# Mutating a nanobody against a DUF2442 domain

The surface this nanobody covers is a stretch of β-strands and a neighboring loop, with an exposed tryptophan and several acidic side chains. It belongs to a DUF2442 domain-containing protein from the Terrabacteria group. None of these binders has been made or tested, so structures and binding effects alike are predictions.

Target: MTISTSSDALAHPRAATVTVEASSLRVAVEDGREISVPLAWFDWLAKATDDQRRDFTLIGGGAGIWWEALDDGISVPRLFGLPEDI

Starting nanobody: QVQLVESGGGLVQAGGSLRLSCVVSGSTISGKAAGWYRQAPGKQRELVAAISSDGTTKYVDSVKGRFTISKDNAKKTVYLQMNSLKPEDTADYFCNLNVGRGTGLDVWGQGTQVTVSS

Computed backbone of the complex, before any changes:
């Protein structure tokens, strides 16, 4: 486990792994935090097939999770209630 | 992968015109907010022009009447037409696109330099 404890890293979370579960999305962040959110929070994702849900990429070095086939994505900082990176 | 690539910058004399282009790959642009920002050396990046998801445009006062933002959804390209250029317009110009619908997920280009000589 790489340890980063800088206040800058905590304010700018970057996804290390993203796991699509049956009804939730689990995001492990490089700083050691983890969050799980319901898929139902994102209507476009909840309507998608299992294959579509799993077909994502990380953008902005992990600041965003992007589903190109769905033409939509999720801001990792916004999951933690933080401003999106600039 | 979402990428924004700016082009069209360069050296131009005061009073001249340039058209900046921002080509988007990996995302559509229809119904998504886009903007042009600029940053001069030693200054903070500032908004120049924006086009909202519903097509409404806005401009910083110093460029109103001179600059026009537009987009071509089919070509996935955002434009900035810059007329009557002044030396104070000299800056690095960056394209921005909000790719997440209602989530505030922004993607930025690498920038294109505009230099206006007196």

Numbering is sequential along each chain, not by an antibody scheme. At the start, the binder's CDR1 meets target Trp66 and Asp71, while its CDR3 reaches from those residues to target Glu84. Each step mutates the baseline, the best design so far, and is compared with it. Mutated residues are always the binder's.

## Step 1: Gly100→Asn and Gly104→Arg

Q: Do these mutations reduce the binder's hold on the target?

A: Yes, the predicted hold is reduced. In CDR3, Gly100 grazes target Asp72, and Gly104 grazes target Arg78 and Glu84. The variant has no dependable pose. The loop may need the flexibility or small size of a glycine, but the pair cannot show where.

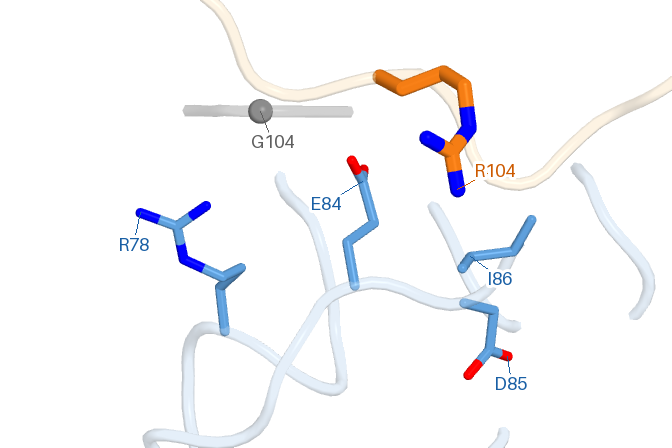
Gly104→Arg near target Arg78 and Glu84, with the old side chain gray, the new one orange and target residues blue. In every panel, a dashed line is a polar contact in that particular model; the text goes by what most predictions agree on, which may be fewer bonds.

## Step 2: Val99→Ile

Q: Would this be a step backward?

A: No, the prediction is more like standing still. Both branched, nonpolar side chains rest on target Trp66 from CDR3, and the extra carbon finds no new partner. Valine stays.

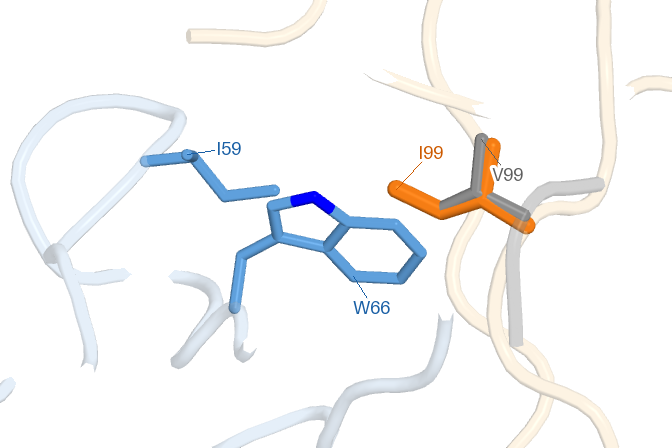
Val99→Ile with target Ile59 and Trp66.

## Step 3: Gly100→Ala and Gly104→Phe

Q: Is it correct that this variant outperforms the baseline?

A: Incorrect; it is predicted to underperform. The same two lightly touching glycines now carry nonpolar side chains, and again no reliable complex emerges. Phenylalanine's bulk is a plausible cause, though not an isolated one.

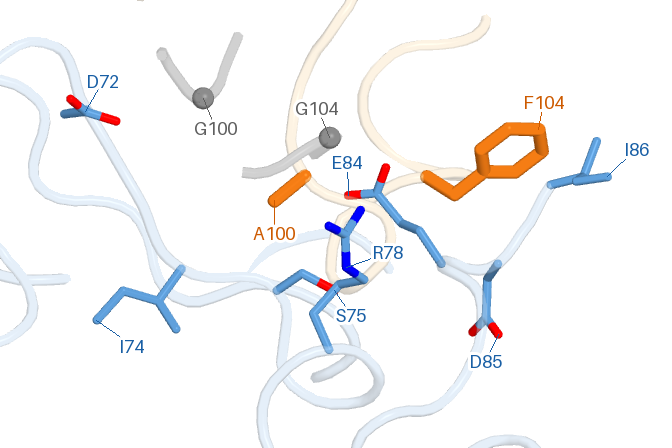
Gly100→Ala and Gly104→Phe with target Asp72, Arg78 and Glu84.

## Step 4: Thr28→Ile and Lys32→Asn

Q: Does this pair loosen the binder's grip?

A: Yes, the modelled grip loosens, and the pose becomes uncertain. In CDR1, Thr28 hydrogen-bonds to target Asp71 through backbone and side chain, and Lys32 forms a salt bridge with it. Removing the hydroxyl and the charge together probably leaves that carboxylate poorly matched.

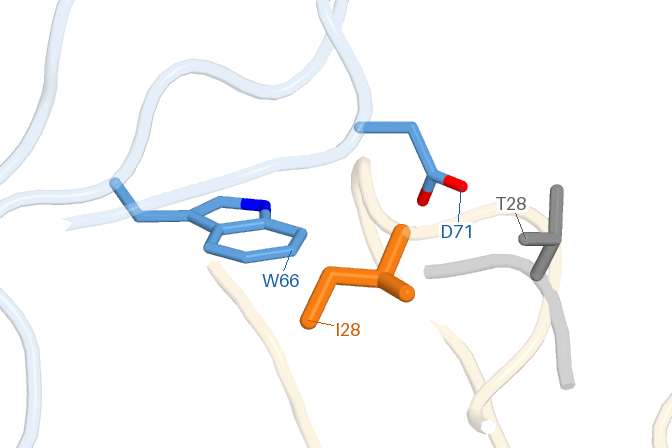
Thr28→Ile with target Trp66 and Asp71.

## Step 5: Leu105→Tyr

Q: Would tyrosine here be a setback?

A: Yes, predicted binding worsens. Leu105 in CDR3 lies against target Gly64, Gly73 and Ser75, and its backbone bonds to target Glu84. Tyrosine cannot be placed with confidence, perhaps because a rigid ring fits that patch of small residues less snugly.

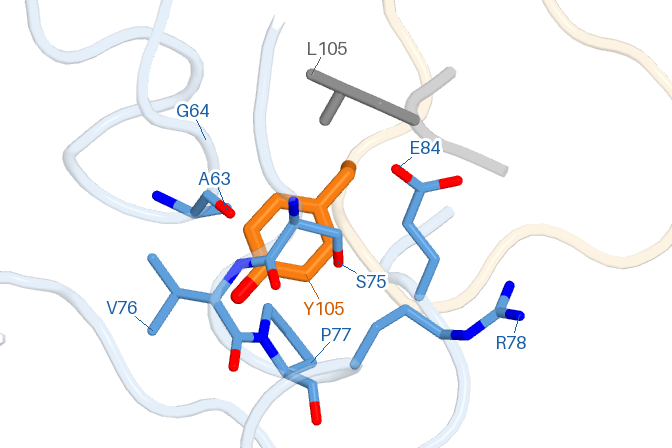
Leu105→Tyr with target Gly64, Ser75 and Glu84.

## Step 6: Thr28→Pro and Arg101→Asn

Q: Does this variant beat the baseline?

A: No, it is computed to fall short, with no trustworthy pose. Arg101 in CDR3 forms salt bridges with target Asp71 and Asp72, which neutral asparagine cannot do. Proline lacks both the hydroxyl and the backbone NH that Thr28 can offer target Asp71. Either loss could matter.

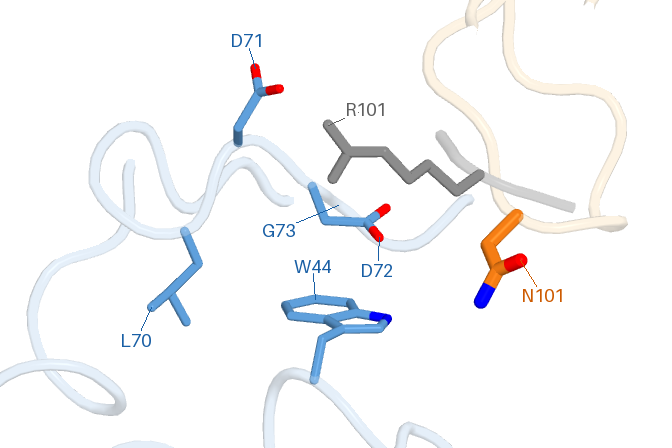
Arg101→Asn with target Asp71 and Asp72.

## Step 7: Val99→Arg and Leu105→Ile

Q: Is the hold reduced by these mutations?

A: Yes, it is predicted to weaken, and the binder's placement is unclear. Arginine brings a charge where valine meets target Trp66, while isoleucine shifts the branch of the side chain lying over target Gly64 and Gly73. Their effects cannot be separated.

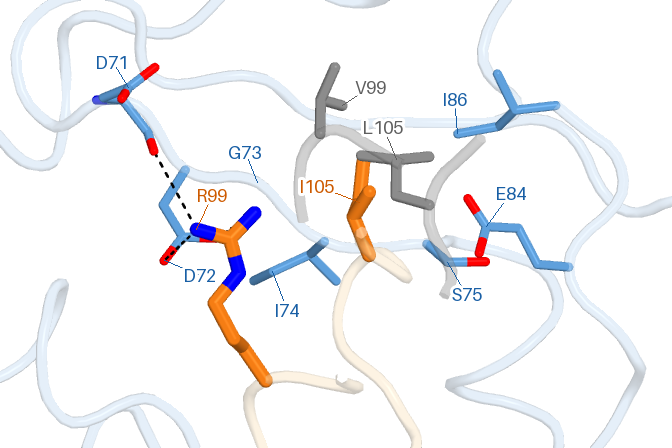
Val99→Arg and Leu105→Ile with target Asp71, Gly73 and Ser75.

## Step 8: Gly100→Ser

Q: Would this move the design backward?

A: No, it is a predicted step forward, and Ser100 joins the baseline. Serine brushes target Gly73 as well as Asp72, and binder Gln1 gains a backbone hydrogen bond to target Glu68. These small changes hardly explain the gain, though serine may steady the loop. Position 100 evidently need not be glycine.

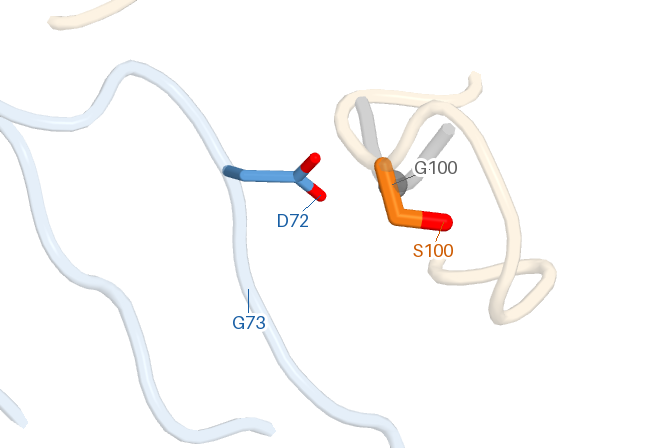
Gly100→Ser with target Asp72 and Gly73.

## Step 9: Gly26→Asn and Leu105→Tyr

Q: Is it correct that this pair outperforms the baseline?

A: Incorrect; it underperforms by a wide predicted margin and has no credible pose. Gly26 in CDR1 makes a backbone hydrogen bond to target Trp66, and Leu105 by now also touches target Ile59 and Ile74. Tyrosine was unfavorable alone, so asparagine's share is unknown.

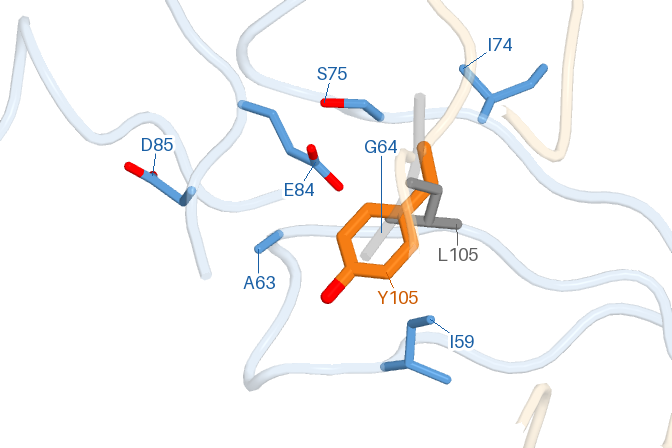
Leu105→Tyr with target Ile59, Gly64 and Ile74.

## Step 10: Ser100→Pro

Q: Does proline weaken the hold?

A: Yes, sharply in the model, which finds no settled complex. Serine only skims target Asp72 and Gly73, so lost contact seems an insufficient reason. Proline's constrained backbone may distort the loop right beside binder Arg101.

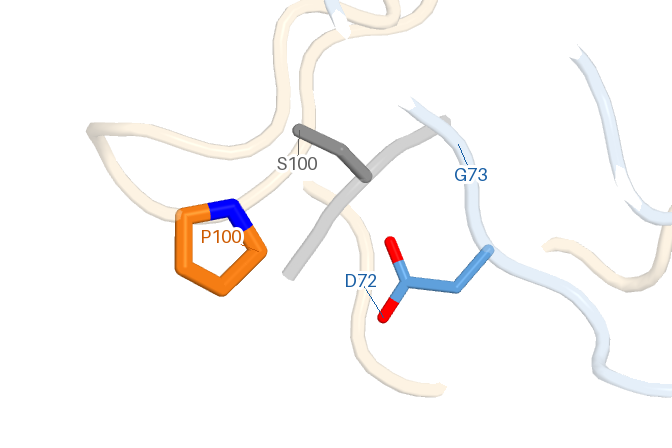
Ser100→Pro with target Asp72 and Gly73.

## Step 11: Lys32→Gln and Val99→Leu

Q: Would this pair cost the binder ground?

A: Yes, predicted binding is far worse, and the pose is unresolved. Lys32 engages both the carboxylate and the backbone of target Asp71, and glutamine cannot supply its charge. Leucine also reshapes the contact with target Trp66, so neither mutation takes sole blame.

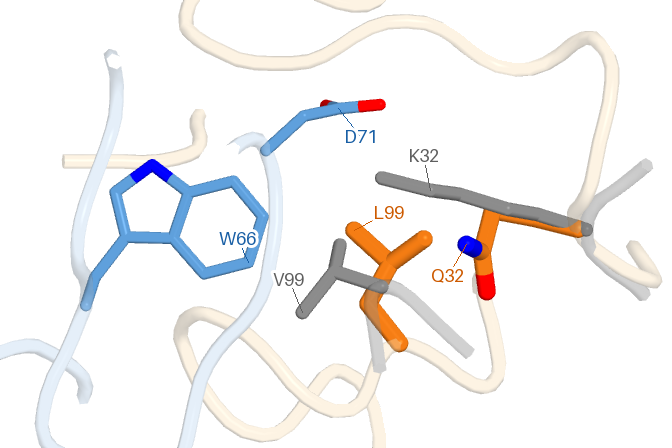
Lys32→Gln and Val99→Leu with target Trp66 and Asp71.

## Step 12: Val99→Lys

Q: Does lysine here outperform the baseline?

A: No, it is predicted to do far worse, without a reliable pose. Although the site is acidic, this position faces the ring of target Trp66. That contact appears to prefer compact valine or isoleucine to a long, charged chain.

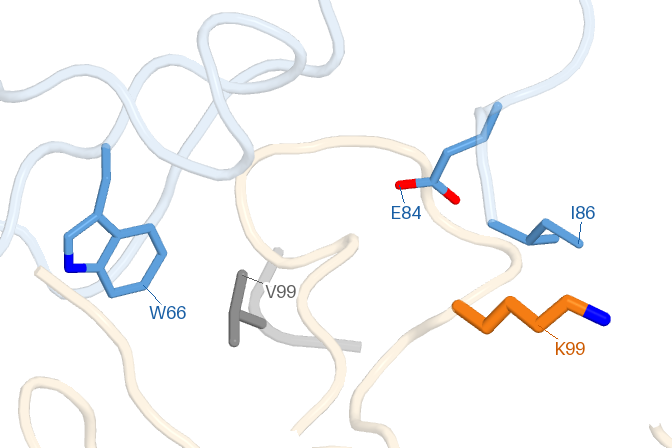
Val99→Lys with target Trp66, Glu84 and Ile86.

## Step 13: Ser27→Tyr

Q: Does this reduce the binder's hold?

A: Yes, the computed hold drops steeply. Ser27 in CDR1 sits against target Trp66. Aromatic rings can stack, but this variant finds no convincing arrangement, which suggests too little room for tyrosine.

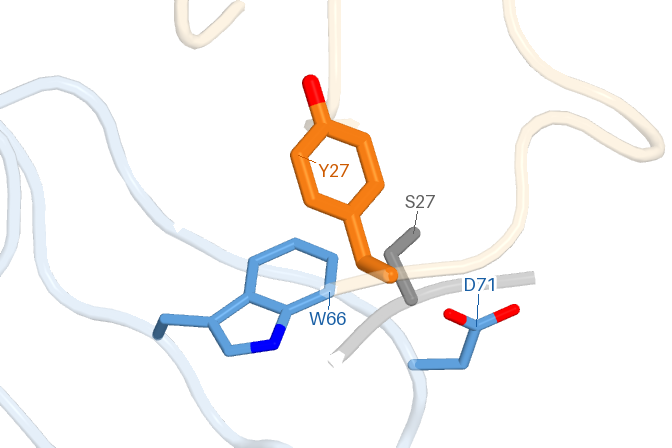
Ser27→Tyr with target Trp66 and Asp71.

## Step 14: Gly26→Arg and Thr103→Trp

Q: Would these two be a step backward?

A: No, a predicted step forward, and both are kept. In CDR3, Thr103 touches target Phe42 and Ile74 and bonds to the backbone of target Gly73. Tryptophan extends the packing to target Trp41, Arg78 and Leu79, and pairs backbone to backbone with target Ser75. Its broad ring suits this largely hydrophobic patch.

Arg26 trades glycine's bond to target Trp66 for contact with acidic target Glu68, which loses its bond to binder Gln1. Binder Ser100 gains hydrogen bonds to target Asp72 and Gly73. The new packing is a likely contributor, but neither mutation is tried alone.

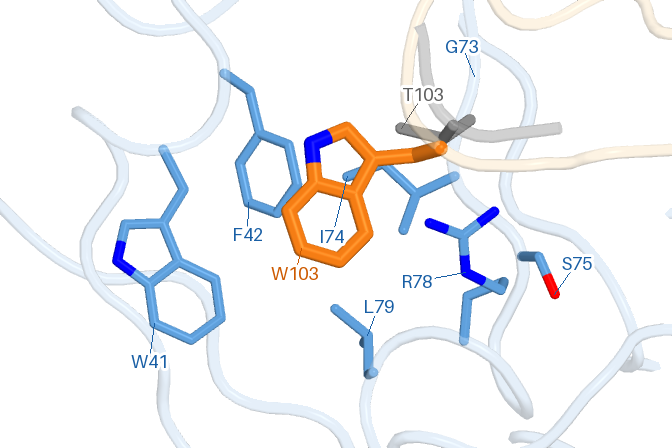
Thr103→Trp with target Trp41, Phe42, Ile74, Arg78 and Leu79.

## Step 15: Trp103→Asp

Q: Is it correct that aspartate outperforms the baseline?

A: Incorrect; it is predicted to underperform badly, with no clear pose. Aspartate might seem a partner for target Arg78, but it cannot cover target Trp41, Phe42, Ile74 and Leu79 as tryptophan does. Burying a charge among them is probably costly too.

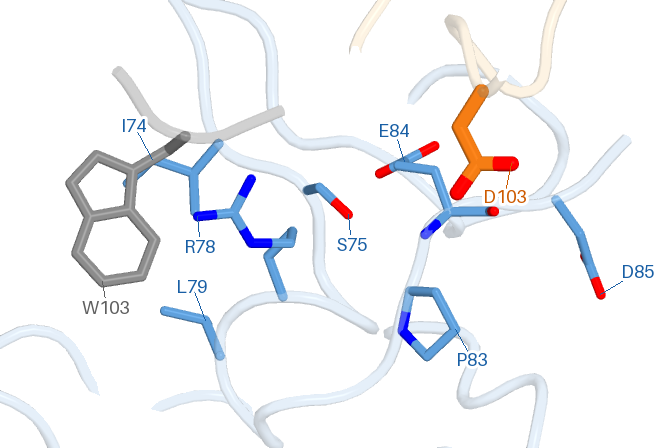
Trp103→Asp with target Ile74, Arg78 and Leu79.

## Step 16: Gly104→Leu

Q: Does leucine here loosen the grip?

A: Yes, the predicted grip is much looser. Leucine leans on target Arg78, which glycine only grazes, but binder Trp103 loses its backbone bond to target Ser75, and binder Ser100 its bonds to target Asp72 and Gly73. A bulky side chain here seems to displace the loop, which could also explain steps 1 and 3.

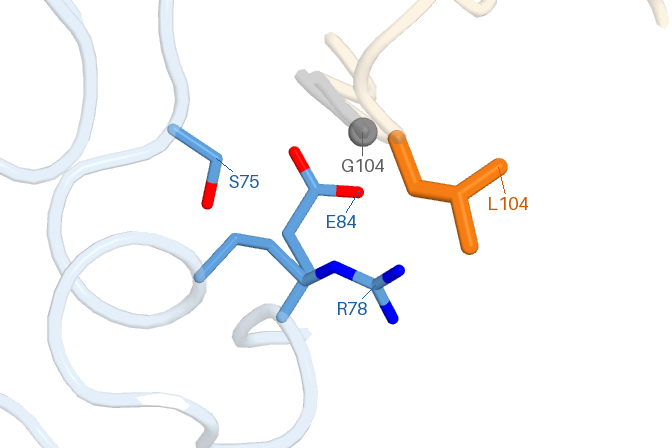
Gly104→Leu with target Ser75, Arg78 and Glu84.

## Step 17: Thr28→Ser and Val99→Ile

Q: Would this pair set the binder back?

A: No, it is a predicted advance, and both enter the baseline. Serine keeps threonine's hydrogen bonds to target Asp71 while packing against it less, and isoleucine stays on target Trp66. Isoleucine alone made little difference earlier, which hints at serine, but the baseline has since changed. The contacts do not explain the gain.

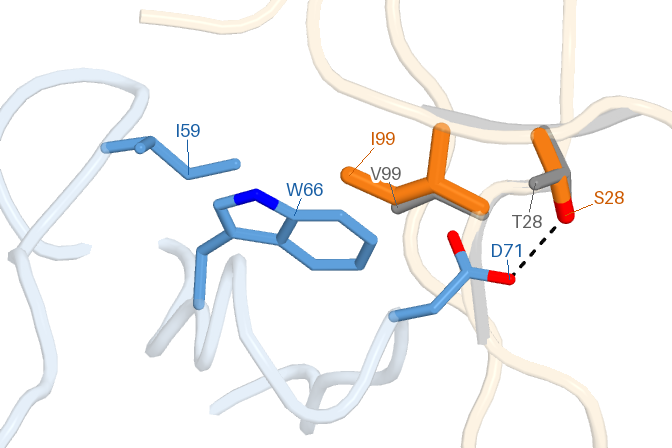
Thr28→Ser and Val99→Ile with target Ile59, Trp66 and Asp71.

## Step 18: Ser27→Lys

Q: Does this variant bind better than the baseline?

A: No, far worse by prediction, and its pose is in doubt. Like tyrosine, lysine is much larger than the serine against target Trp66. Two such different replacements faring alike suggests that size matters here.

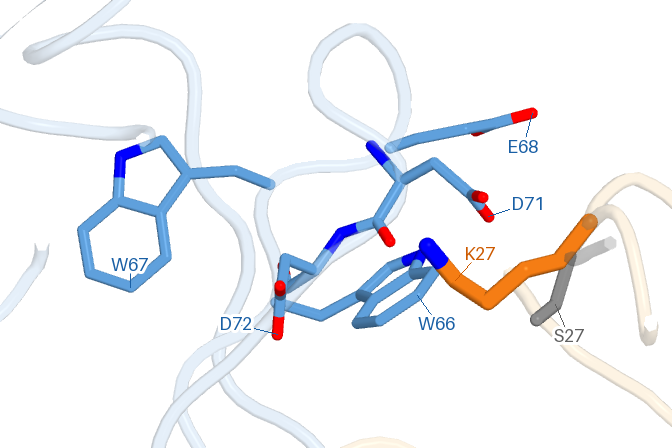
Ser27→Lys with target Trp66, Glu68 and Asp71.

## Step 19: Asn98→Leu

Q: Does this mutation reduce the hold?

A: No, the predicted hold becomes firmer, and leucine is kept. Asn98 in CDR3 just brushes target Glu84, and leucine has no lasting target contact. Binder Ser100 swaps its hydrogen bonds for packing on target Gly73, and binder Gly104 loses a backbone bond to target Ser75. These contacts do not account for the improvement; leucine may instead support the loop's shape.

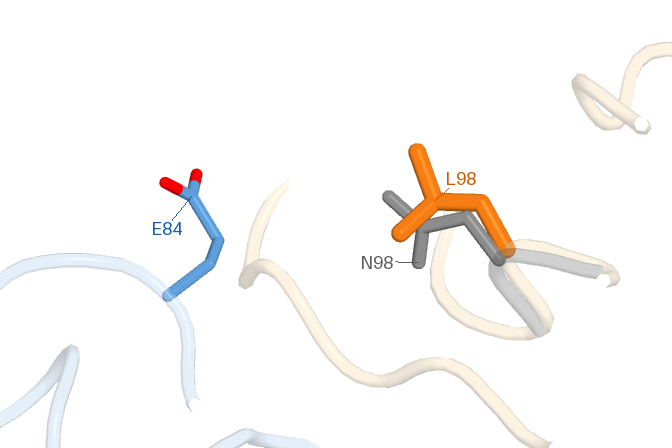
Asn98→Leu with target Glu84.

## The resulting design

The best design overall comes from step 19 and carries Gly26→Arg, Thr28→Ser, Asn98→Leu, Val99→Ile, Gly100→Ser and Thr103→Trp. It is predicted to bind far better than the start, with a confidently modelled interface.

Final nanobody: QVQLVESGGGLVQAGGSLRLSCVVSRSSISGKAAGWYRQAPGKQRELVAAISSDGTTKYVDSVKGRFTISKDNAKKTVYLQMNSLKPEDTADYFCNLLISRGWGLDVWGQGTQVTVSS

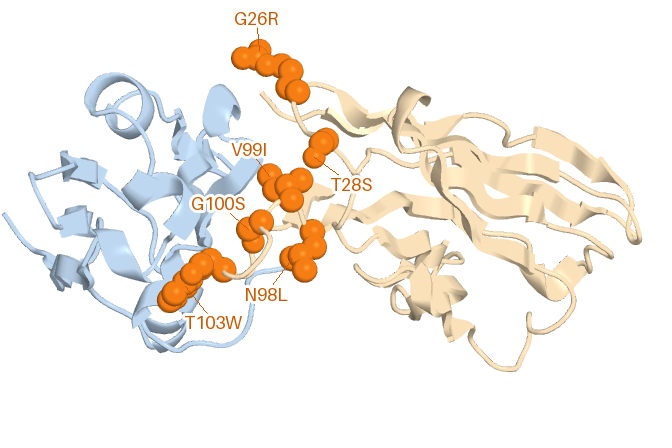
The final complex, with the target pale blue, the binder pale orange and side chains that differ from the start as orange spheres.

## What this target wants

The predictions favor nonpolar packing at three places: binder Trp103 on the patch around target Trp41, Phe42, Ile74 and Leu79; binder Leu105 over target Gly64 and Gly73; and valine or isoleucine at binder position 99 against target Trp66. Framework residues Val2 and Trp108 add contacts with target Trp66 and Ile86.

They also favor surrounding target Asp71 with binder Lys32, Arg101 and a small hydroxyl side chain at 28, though these positions are only ever mutated in pairs. Binder Arg26 ends in a salt bridge with target Glu68. Away from the main contacts, the models prefer serine at binder position 100 and leucine at 98.

On the binder, the predictions argue against large side chains at 27 and 104, proline at 100, aspartate at 103 and tyrosine at 105. Positive charge appears to suit this acidic surface where it meets a carboxylate, and is disfavored at 27 and 99, which face the target's Trp66.